# Effects of sequence replacements in a nanobody against a bacterial short-chain dehydrogenase

The target was a short-chain dehydrogenase from Bacilli, of which the sequence shown may be a single domain.

Target: MMACVHDFGIIDDFTSQKNYEDYTPEKYHCISVDDDIISSLNQNLSIMKTYFHTVKNQKYGLAYCGITIIPPESLAIFYETVTSSKFFRKSDELNELASKIVQAAAEQKYMIHYGV

Starting nanobody, numbered sequentially from its first residue: QVQLVESGGGLVQAGGSLRLACIASGRLDSTWFMAWFRQAPGKEREFVAAIMWSDDDAYYGESVKGRFTISRDNAKNTVYLQMNRLKPEDTAVYFCAAKDFKTLSSSTGSSKNFWGQGTQVTVSS

Backbone model:
């Protein structure tokens, strides 16, 4: 299986007027999670409010091949989905993701996701 | 409202240990978490550790994983940070924070971190 990854980071300087288009995972201190792990969560994430590229484009769940903006109000659902996974206790990647989610929540920040 | 008071900071030699405490006054429910952050002079605030109030799930920043342990005593509304094998790079002001995860899921809810005033940790080489 080819390891395609999703990147998840935190936006320190979020603005509602920006169209998030550039692939800059290092700017957001992203961590990577294998696509097969994220795919196992997608059904449960389908109820999580998100935005694709800009807060003017409200969606649900993660963009498979694009950029997802995850608002602070969605971080609780995101955290519960990640930590309820049967793989959570065995996956360093899901632990890192849960850590990012808690960090974003503590700082009241948006997260950014880059699909495969 | 929640008020947080940190204690336990000080000067310690590299390789030593310190234990920080953060005492909360106010209501903390099962949906809350508490976290430690640190800030060294001229650097951005860095996530150190967090613990969920209900289920002992703990999360650590990469630079402290394996050396620091976060724990809680719900009866005392207190969170501890046990810091072992301290390095000069751990020198910083350490801040405690608390937040109700549940209010983040509400689009109408006010979501505020509560922060302590910080406690200085200095690790000499």
């Amino acid at each position: 299986m080819m390891a395609c990854v999703h990147d998840f980071g935190i936006i320190d300087d979020f603005t509602s007027q920006k169209n998030y288009e550039d692939y800059t995972p290092e700017k957001y201190h992203c961590i990577s999670v294998d696509d097969d792990i994220i795919s196992s969560l997608n059904q449960n994430l389908s109820i999580m409010k998100t935005y694709f590229h800009t807060v003017k484009n409200q969606k649900y769940g993660l963009a498979y091949c694009g950029i997802t903006i995850i608002p602070p109000e969605s971080l609780a659902i995101f955290y519960e989905t990640v930590t309820s996974s049967k793989f959570f206790r065995k996956s360093d990647e899901l632990n890192e993701l849960a850590s990012k989610i808690v960090q974003a929540a503590a700082e009241q920040k948006y997260m950014i996701h880059y699909g495969v | 409202q929640v008020q947080l008071v940190e204690s336990g900071g000080g000067l310690v030699q590299a390789g030593g240990s310190l234990r920080l405490a953060c005492i909360a006054s106010g209501r903390l429910d099962s949906t809350w978490f508490m976290a430690w952050f640190r800030q060294a002079p001229g650097k951005e605030r860095e996530f150190v550790a967090a613990i969920m109030w209900s289920d002992d799930d703990a999360y650590y920043g990469e630079s402290v994983k394996g050396r620091f342990t976060i724990s809680r005593d719900n009866a005392k509304n207190t969170v501890y940070l046990q810091m072992n094998r301290l390095k000069p790079e751990d020198t910083a002001v350490y801040f405690c924070a608390a937040k109700d995860f549940k209010t983040l899921s509400s689009s109408t809810g006010s979501s505020k971190n509560f922060w302590g005033q910080g406690t200085q940790v200095t690790v000499s080489s």

Every structure described here, and every statement about better or worse binding, comes from computational prediction and not from measurement.

## 1. W53L

The first mutant carried W53L, a replacement in CDR2 of the starting nanobody, which served as the template. It was expected to enhance affinity, and L53 was kept in the template from here on. Neither W53 nor L53 made a steady contact with the target, so the benefit cannot be read from this position directly. Nearby changes were small: the binder's M52 added packing on target V102, S106 formed a hydrogen bond to target Y110, and F101 in CDR3 gave up its contact with V102. Leucine is smaller than tryptophan and may have let the loop settle differently, but the contacts do not settle the matter.

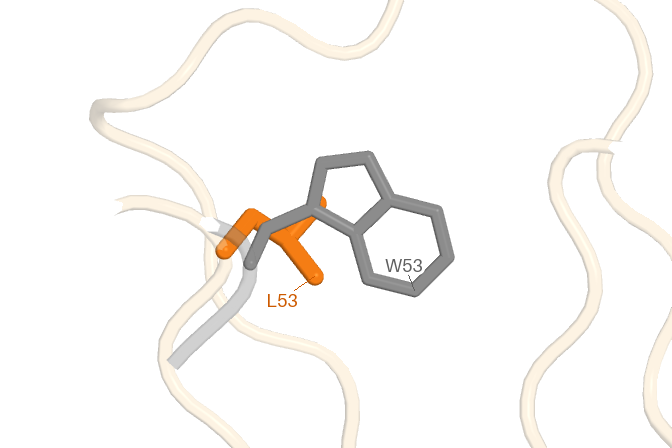
Close-up of W53L, with the old side chain in gray and the new one in orange; no target residue lies close enough to be drawn. In every panel, a dashed line is a polar contact in that particular model; a bond that most other predictions lack is treated as absent in the text.

## 2. F33Y and Y59Q

The second mutant combined F33Y in CDR1 with Y59Q in CDR2. The predicted effect was strongly negative, and the template stayed as it was. In the template, F33 packed on target A105 and A106, while Y59 packed on Y79, A98, S99 and V102 and also hydrogen-bonded to Y79. For the mutant, no binding arrangement could be modelled with confidence, so its contacts cannot be compared. Glutamine lacks the aromatic ring that covered this largely apolar helical surface, which may have contributed. The two replacements were made together, and their shares cannot be separated.

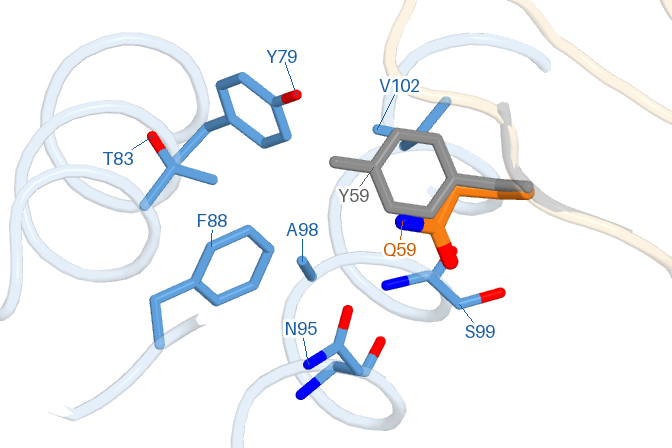
Close-up of Y59Q, the mutant laid onto the earlier design's pose, with target residues Y79, T83, F88, N95, A98, S99 and V102.

## 3. G109T

The third mutant carried G109T, in CDR3. Its predicted effect was close to neutral, and the template was retained without it. G109 had no steady contact with the target, and neither did T109. Threonine brings a small, partly polar side chain where glycine has none, but with no target residue engaged by either, a near-neutral result is unsurprising.

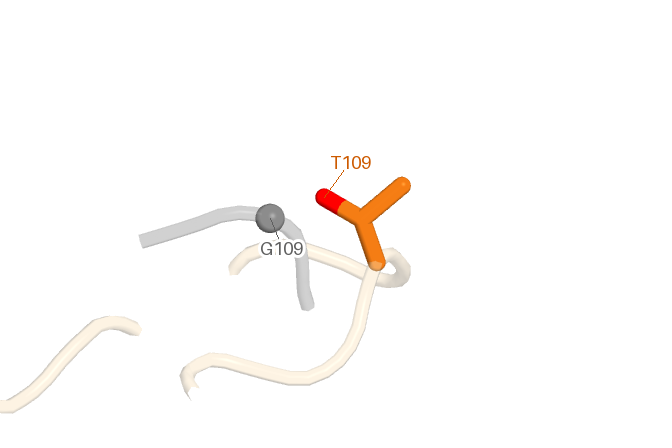
Close-up of G109T; no target residue lies close enough to be drawn.

## 4. F101Y

The fourth mutant carried F101Y, also in CDR3. Affinity was expected to remain about the same, and F101 was kept. In the template this phenylalanine packed on target L75, A76, Y79 and A105. Y101 retained packing only on A76, but it also packed on E80 and formed a hydrogen bond to it. The added hydroxyl group makes tyrosine more polar than phenylalanine, and the new polar contact with E80 may have roughly paid for the apolar contacts lost.

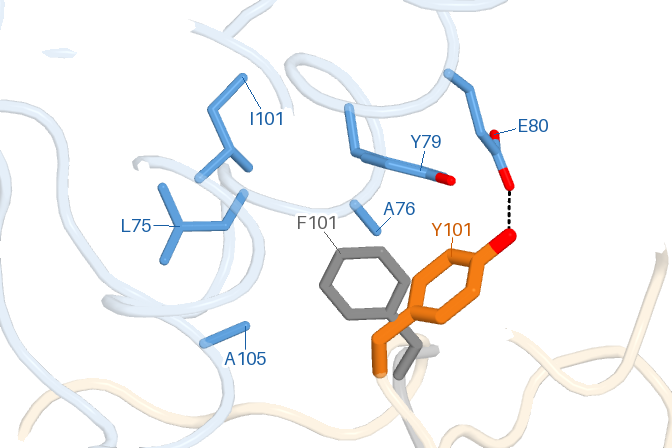
Close-up of F101Y, with target residues L75, A76, Y79, E80, I101 and A105.

## 5. M52V and G109T

The fifth mutant joined M52V in CDR2 to G109T in CDR3. It was expected to enhance affinity, and both replacements entered the template. V52 packed on target Y79 and V102, just as M52 had, and T109 again made no steady contact. The visible difference lay at the binder's D55, which gained a hydrogen bond to Y79. Since G109T alone had been near neutral, M52V is the likelier source of the gain, perhaps because valine is smaller and still apolar. It was not tested alone, however, and a joint effect remains possible.

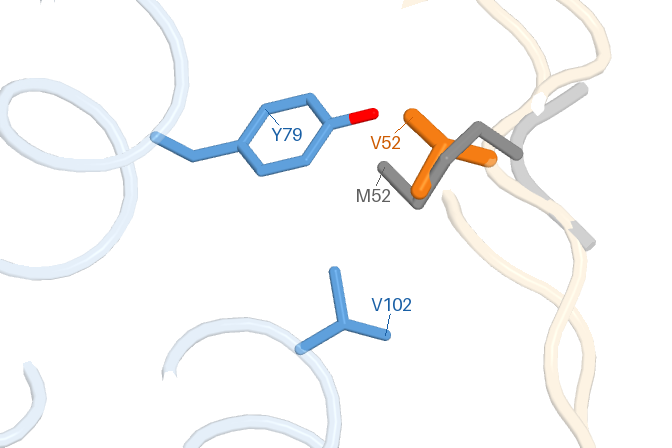
Close-up of M52V, with target residues Y79 and V102.

## 6. L104Q

The sixth mutant carried L104Q, in CDR3. The predicted effect was again roughly neutral, and L104 stayed in the template. L104 had packed on target P72 and A105, whereas Q104 made no steady contact, in keeping with its greater polarity. Other residues rearranged. W32 in CDR1 gained packing on L75, A76 and Y79, while F101 lost its contacts with A76 and Y79, and D55 lost its hydrogen bond to Y79. These gains and losses may simply have balanced.

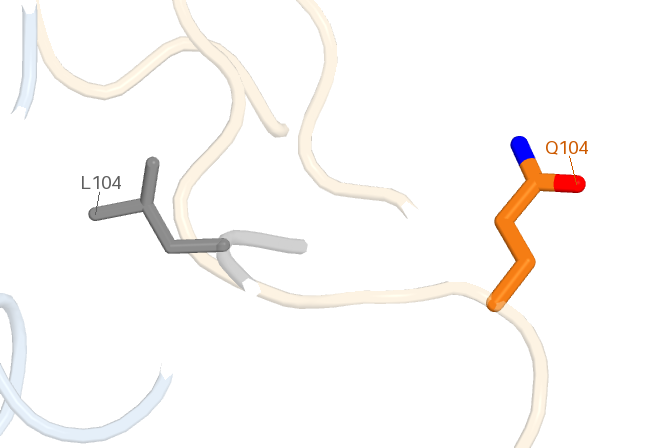
Close-up of L104Q, the old binder laid onto the new pose; no target residue lies close enough to be drawn.

## 7. Y59F

The seventh mutant carried Y59F alone, in CDR2. It was expected to reduce affinity, and Y59 was retained. F59 kept all the packing of the tyrosine, on target Y79, A98, S99 and V102, but the hydrogen bond to Y79 was gone. The two side chains differ only by a hydroxyl group, so the loss of that polar contact is the most plausible reason for the decline.

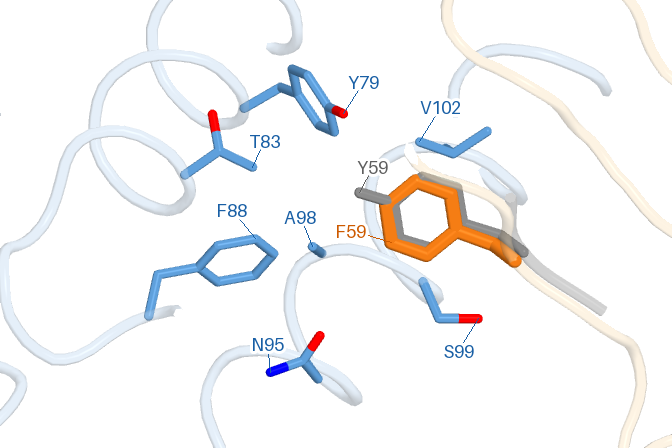
Close-up of Y59F, with target residues Y79, T83, F88, N95, A98, S99 and V102.

## 8. D57N and N113D

The eighth mutant combined D57N in CDR2 with N113D in CDR3. The predicted effect was positive, and both replacements were carried forward. The contacts at these two positions would not have suggested it: D57 gave up a salt bridge with target R89, and N57 touched Y79 and F88 only lightly. N113 had hydrogen-bonded to the backbone of A106, while D113 bonded to Q108 instead. The modelled pose also shifted. W32 gained packing on L75, A76 and Y79, while F101 lost Y79 and A105, and L104 lost P72. The large aromatic surface of W32 may have helped to offset the lost charge pair, but neither replacement can be given the credit separately.

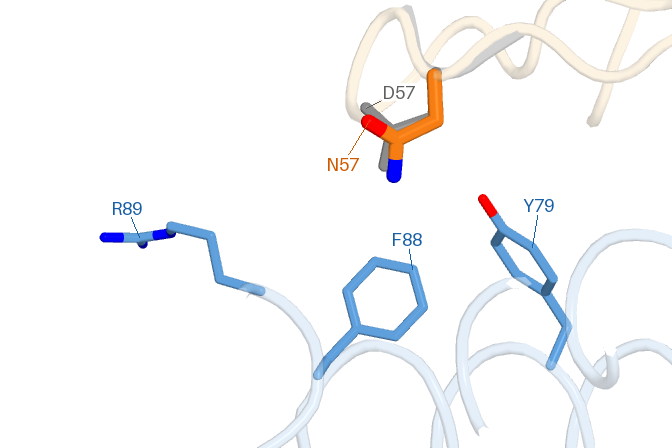
Close-up of D57N, with target residues Y79, F88 and R89.

## 9. S105Y and S107N

The ninth mutant carried S105Y and S107N, both in CDR3. Little change in affinity was expected, and the template kept its serines. S105 had no steady contact, whereas Y105 packed on target I77. S107 had lightly touched I47, K49, Y60, S74 and I77, and N107 lost even that. One new aromatic contact set against several weak ones lost could account for the even result.

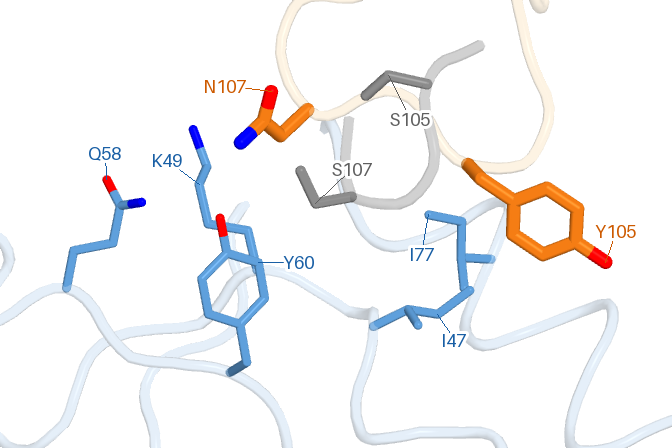
Close-up of S105Y and S107N, the old binder laid onto the new pose, with target residues I47, K49, Q58, Y60 and I77.

## 10. F33Y and N57T

The tenth mutant paired F33Y in CDR1 with N57T in CDR2. A large reduction in affinity was predicted, and neither replacement was adopted. F33 packed on target V102, A105 and A106 in the template, but Y33 kept only A106. T57 lost the light contacts of N57 with Y79 and F88, and D55 lost its hydrogen bond to Y79. A tyrosine hydroxyl is probably poorly suited to this apolar patch. F33Y had also been present in the strongly unfavorable second mutant, though on both occasions it had a partner.

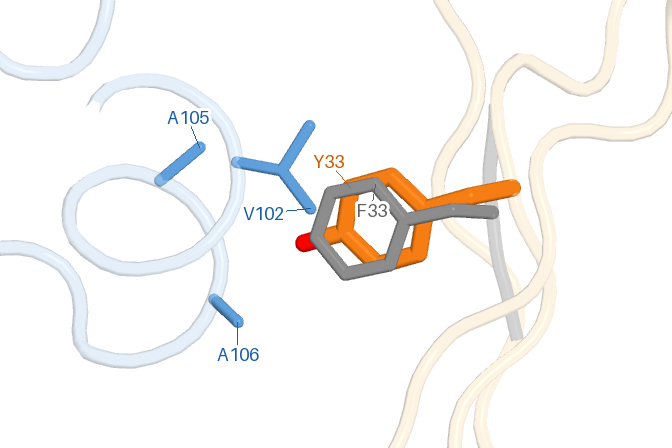
Close-up of F33Y, with target residues V102, A105 and A106.

## 11. Y59F

The eleventh mutant repeated Y59F, now in the updated template. This time the predicted effect was about neutral, and Y59 was still kept. As before, F59 preserved the packing on target Y79, A98, S99 and V102 and lost the hydrogen bond to Y79. Here, however, the pose shifted: N57 formed a hydrogen bond to Y79, D55 packed on that residue, and K99 bonded to the backbone of A106. W32 lost its packing on L75, A76 and Y79. The new polar contacts may have compensated for the missing hydroxyl, which would explain why the same replacement fared worse in the earlier template, where residue 57 was aspartate.

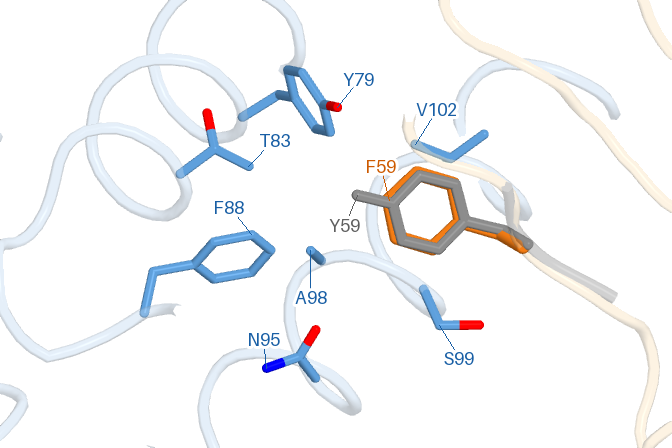
Close-up of Y59F in the updated template, with target residues Y79, T83, F88, N95, A98, S99 and V102.

## 12. W32E and N57Y

The twelfth mutant combined W32E in CDR1 with N57Y in CDR2. It was expected to reduce affinity severely, and the template was unchanged. W32 had packed on target L75, A76, Y79 and A105, while E32 only grazed Y79. Y57, by contrast, gained packing on F88 and R89 and a hydrogen bond to N95. The pose shifted, and contacts were lost by F33 with A105, and by V52 and D55 with Y79. F47 and F101 picked up some new ones. A charged glutamate cannot replace the apolar bulk of tryptophan, which may be why the gains did not suffice, although the pair was not separated.

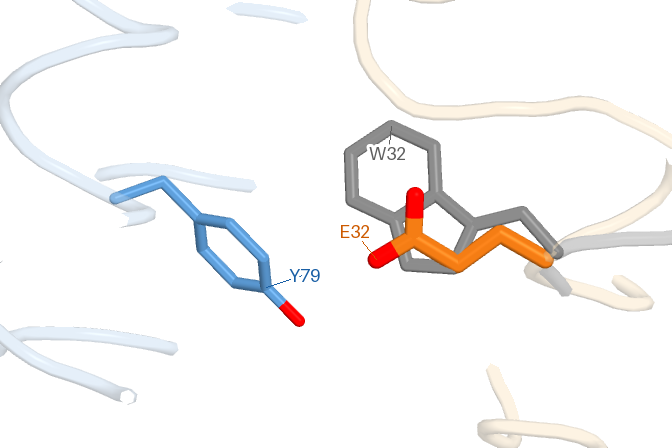
Close-up of W32E, the old binder laid onto the new pose, with target residue Y79.

## 13. D55K and Y59V

The thirteenth mutant carried D55K and Y59V, both in CDR2. The predicted effect was strongly negative, and both original residues stayed. D55 had hydrogen-bonded to target Y79, whereas K55 packed on T83 instead. V59 kept packing on S99 and V102 but lost A98 and all contact with Y79. Valine is much smaller than tyrosine and has no polar group, which fits the lost contacts. The charge reversal at 55 may also have mattered, and the two effects cannot be divided.

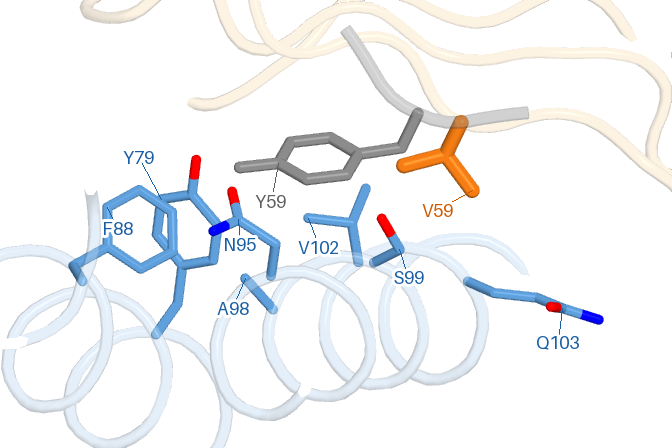
Close-up of Y59V, with target residues Y79, F88, N95, A98, S99, V102 and Q103.

## 14. S107D

The fourteenth mutant carried S107D, in CDR3. Affinity was expected to be essentially unchanged, and S107 was retained. The serine's light contacts with target I47, K49, Y60, S74 and I77 disappeared, and D107 made no steady contact of its own. Contacts this weak probably contributed little, so their loss cost little.

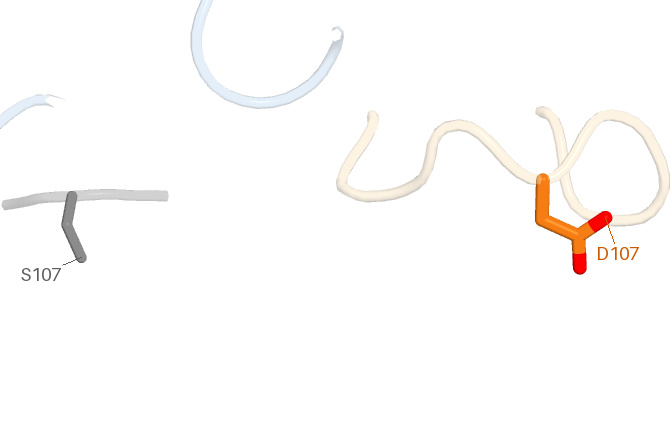
Close-up of S107D, the old binder laid onto the new pose; no target residue lies close enough to be drawn.

## 15. S106Y

The fifteenth mutant carried S106Y, next to the previous position. Its predicted effect was near neutral too, and the template did not change. S106 had only brushed target I47 and I77, while Y106 packed on M48 and K49, and K99 gained a hydrogen bond to Q108. The contacts therefore looked richer without any expected benefit, and they do not explain why.

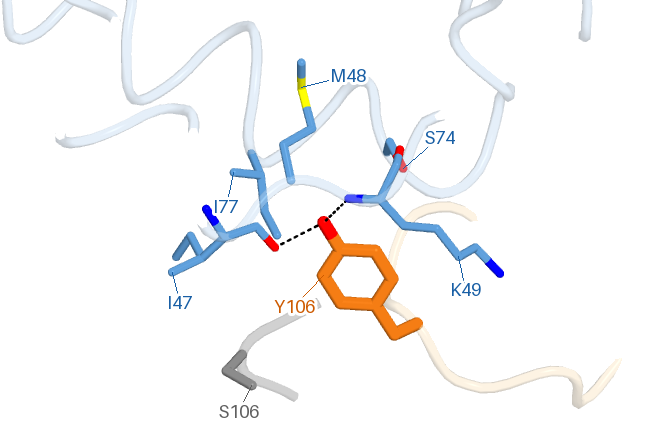
Close-up of S106Y, the old binder laid onto the new pose, with target residues I47, M48, K49, S74 and I77.

## 16. D55E and D113E

The sixteenth mutant combined D55E in CDR2 with D113E in CDR3. It was expected to reduce affinity, and both aspartates were kept. E113 preserved the hydrogen bond to target Q108 and also packed on it. E55 made no steady contact, losing the bond of D55 to Y79, although N57 formed one to Y79 instead. Glutamate has the same charge as aspartate but is longer, and that length may have suited position 55 poorly. The contacts point there more than to 113, but do not prove it.

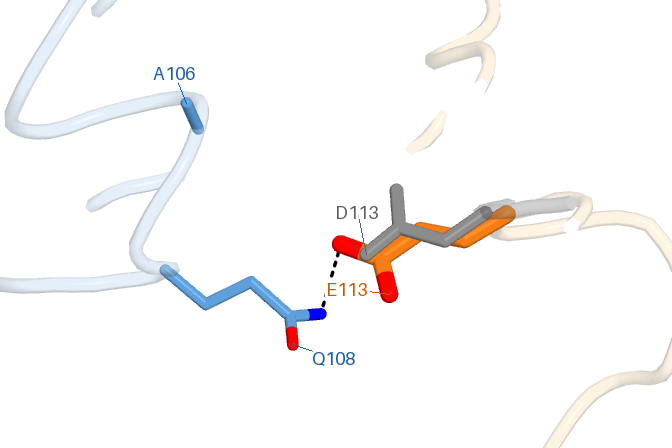
Close-up of D113E, with target residues A106 and Q108.

## 17. W32F and Y59L

The seventeenth mutant paired W32F in CDR1 with Y59L in CDR2. A large loss of affinity was predicted, and the template was left alone. F32 made no steady contact, so the packing of W32 on target L75, A76, Y79 and A105 was lost. L59 still packed on A98, S99 and V102 but no longer engaged Y79. The pose shifted, and D113 lost its hydrogen bond to Q108. New contacts from N57, K99 and F101 evidently did not make up the difference. Both new side chains are smaller than those they replaced, which may have left the surface less well covered.

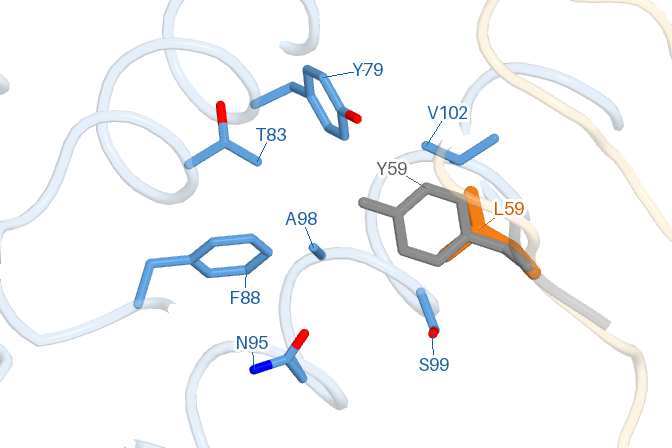
Close-up of Y59L, with target residues Y79, T83, F88, N95, A98, S99 and V102.

## 18. W32V and Y59H

The eighteenth mutant carried W32V in CDR1 and Y59H in CDR2. The predicted effect was negative, and neither replacement was kept. V32 made no steady contact with the target. H59 did better, with hydrogen bonds to Y79 and S99 and packing on A98, S99 and V102, though it no longer packed on Y79. The pose shifted, F101 and K99 gained packing, and F33 lost V102. Histidine's polar contacts may have preserved part of the role of Y59, while valine is too small to stand in for tryptophan.

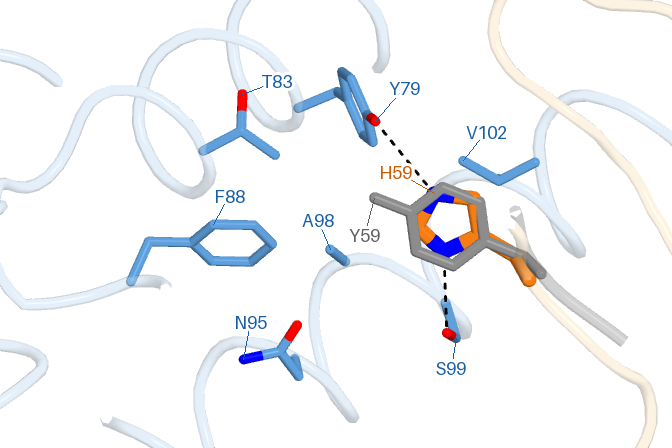
Close-up of Y59H, with target residues Y79, T83, F88, N95, A98, S99 and V102.

## The final design and what this target wants

The best design was the template reached with the eighth mutant, carrying W53L, M52V, G109T, D57N and N113D. It is expected to bind far more strongly than the starting nanobody.

Final design: QVQLVESGGGLVQAGGSLRLACIASGRLDSTWFMAWFRQAPGKEREFVAAIVLSDDNAYYGESVKGRFTISRDNAKNTVYLQMNRLKPEDTAVYFCAAKDFKTLSSSTTSSKDFWGQGTQVTVSS

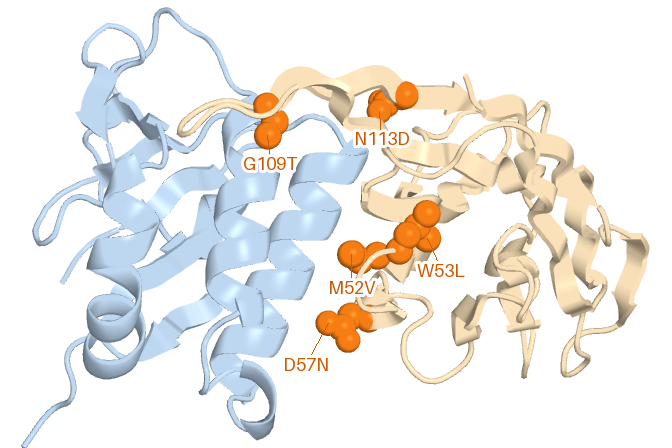
The whole final complex, target in pale blue and binder in pale orange, with the side chains that differ from the start as orange spheres.

The predictions favor a binder that covers the target's apolar helical surface, around L75, A76, Y79, A98, V102, A105 and A106, with large aromatic side chains and adds a few polar contacts at its edge.

Position 59 is the best supported. Tyrosine combines packing with a hydrogen bond to Y79, and no replacement improved on it. Phenylalanine was tolerated only in the later template, and smaller or more polar side chains appeared only in unfavorable pairs. Position 33 appears to need phenylalanine, and position 32 the full size of tryptophan, although both were changed only alongside other residues. Valine at 52 and leucine at 53 suit the model well.

At the edge, aspartate at 55 can reach Y79, and aspartate at 113 can reach Q108. Lysine or glutamate at 55 is best avoided, with the caution that each was tested with a partner. Asparagine at 57 was favored together with D113, even though a salt bridge was lost, so a visible charge pair is not always worth preserving.

Positions 101, 104, 106 and 107 tolerated the single replacements tried and offer less leverage. T109 was neutral alone, yet in the final model it hydrogen-bonds to the backbone of E73. Above all, the predictions advise against trading aromatic bulk at 32 or 59 for new contacts elsewhere, which did not compensate in any of the paired mutants.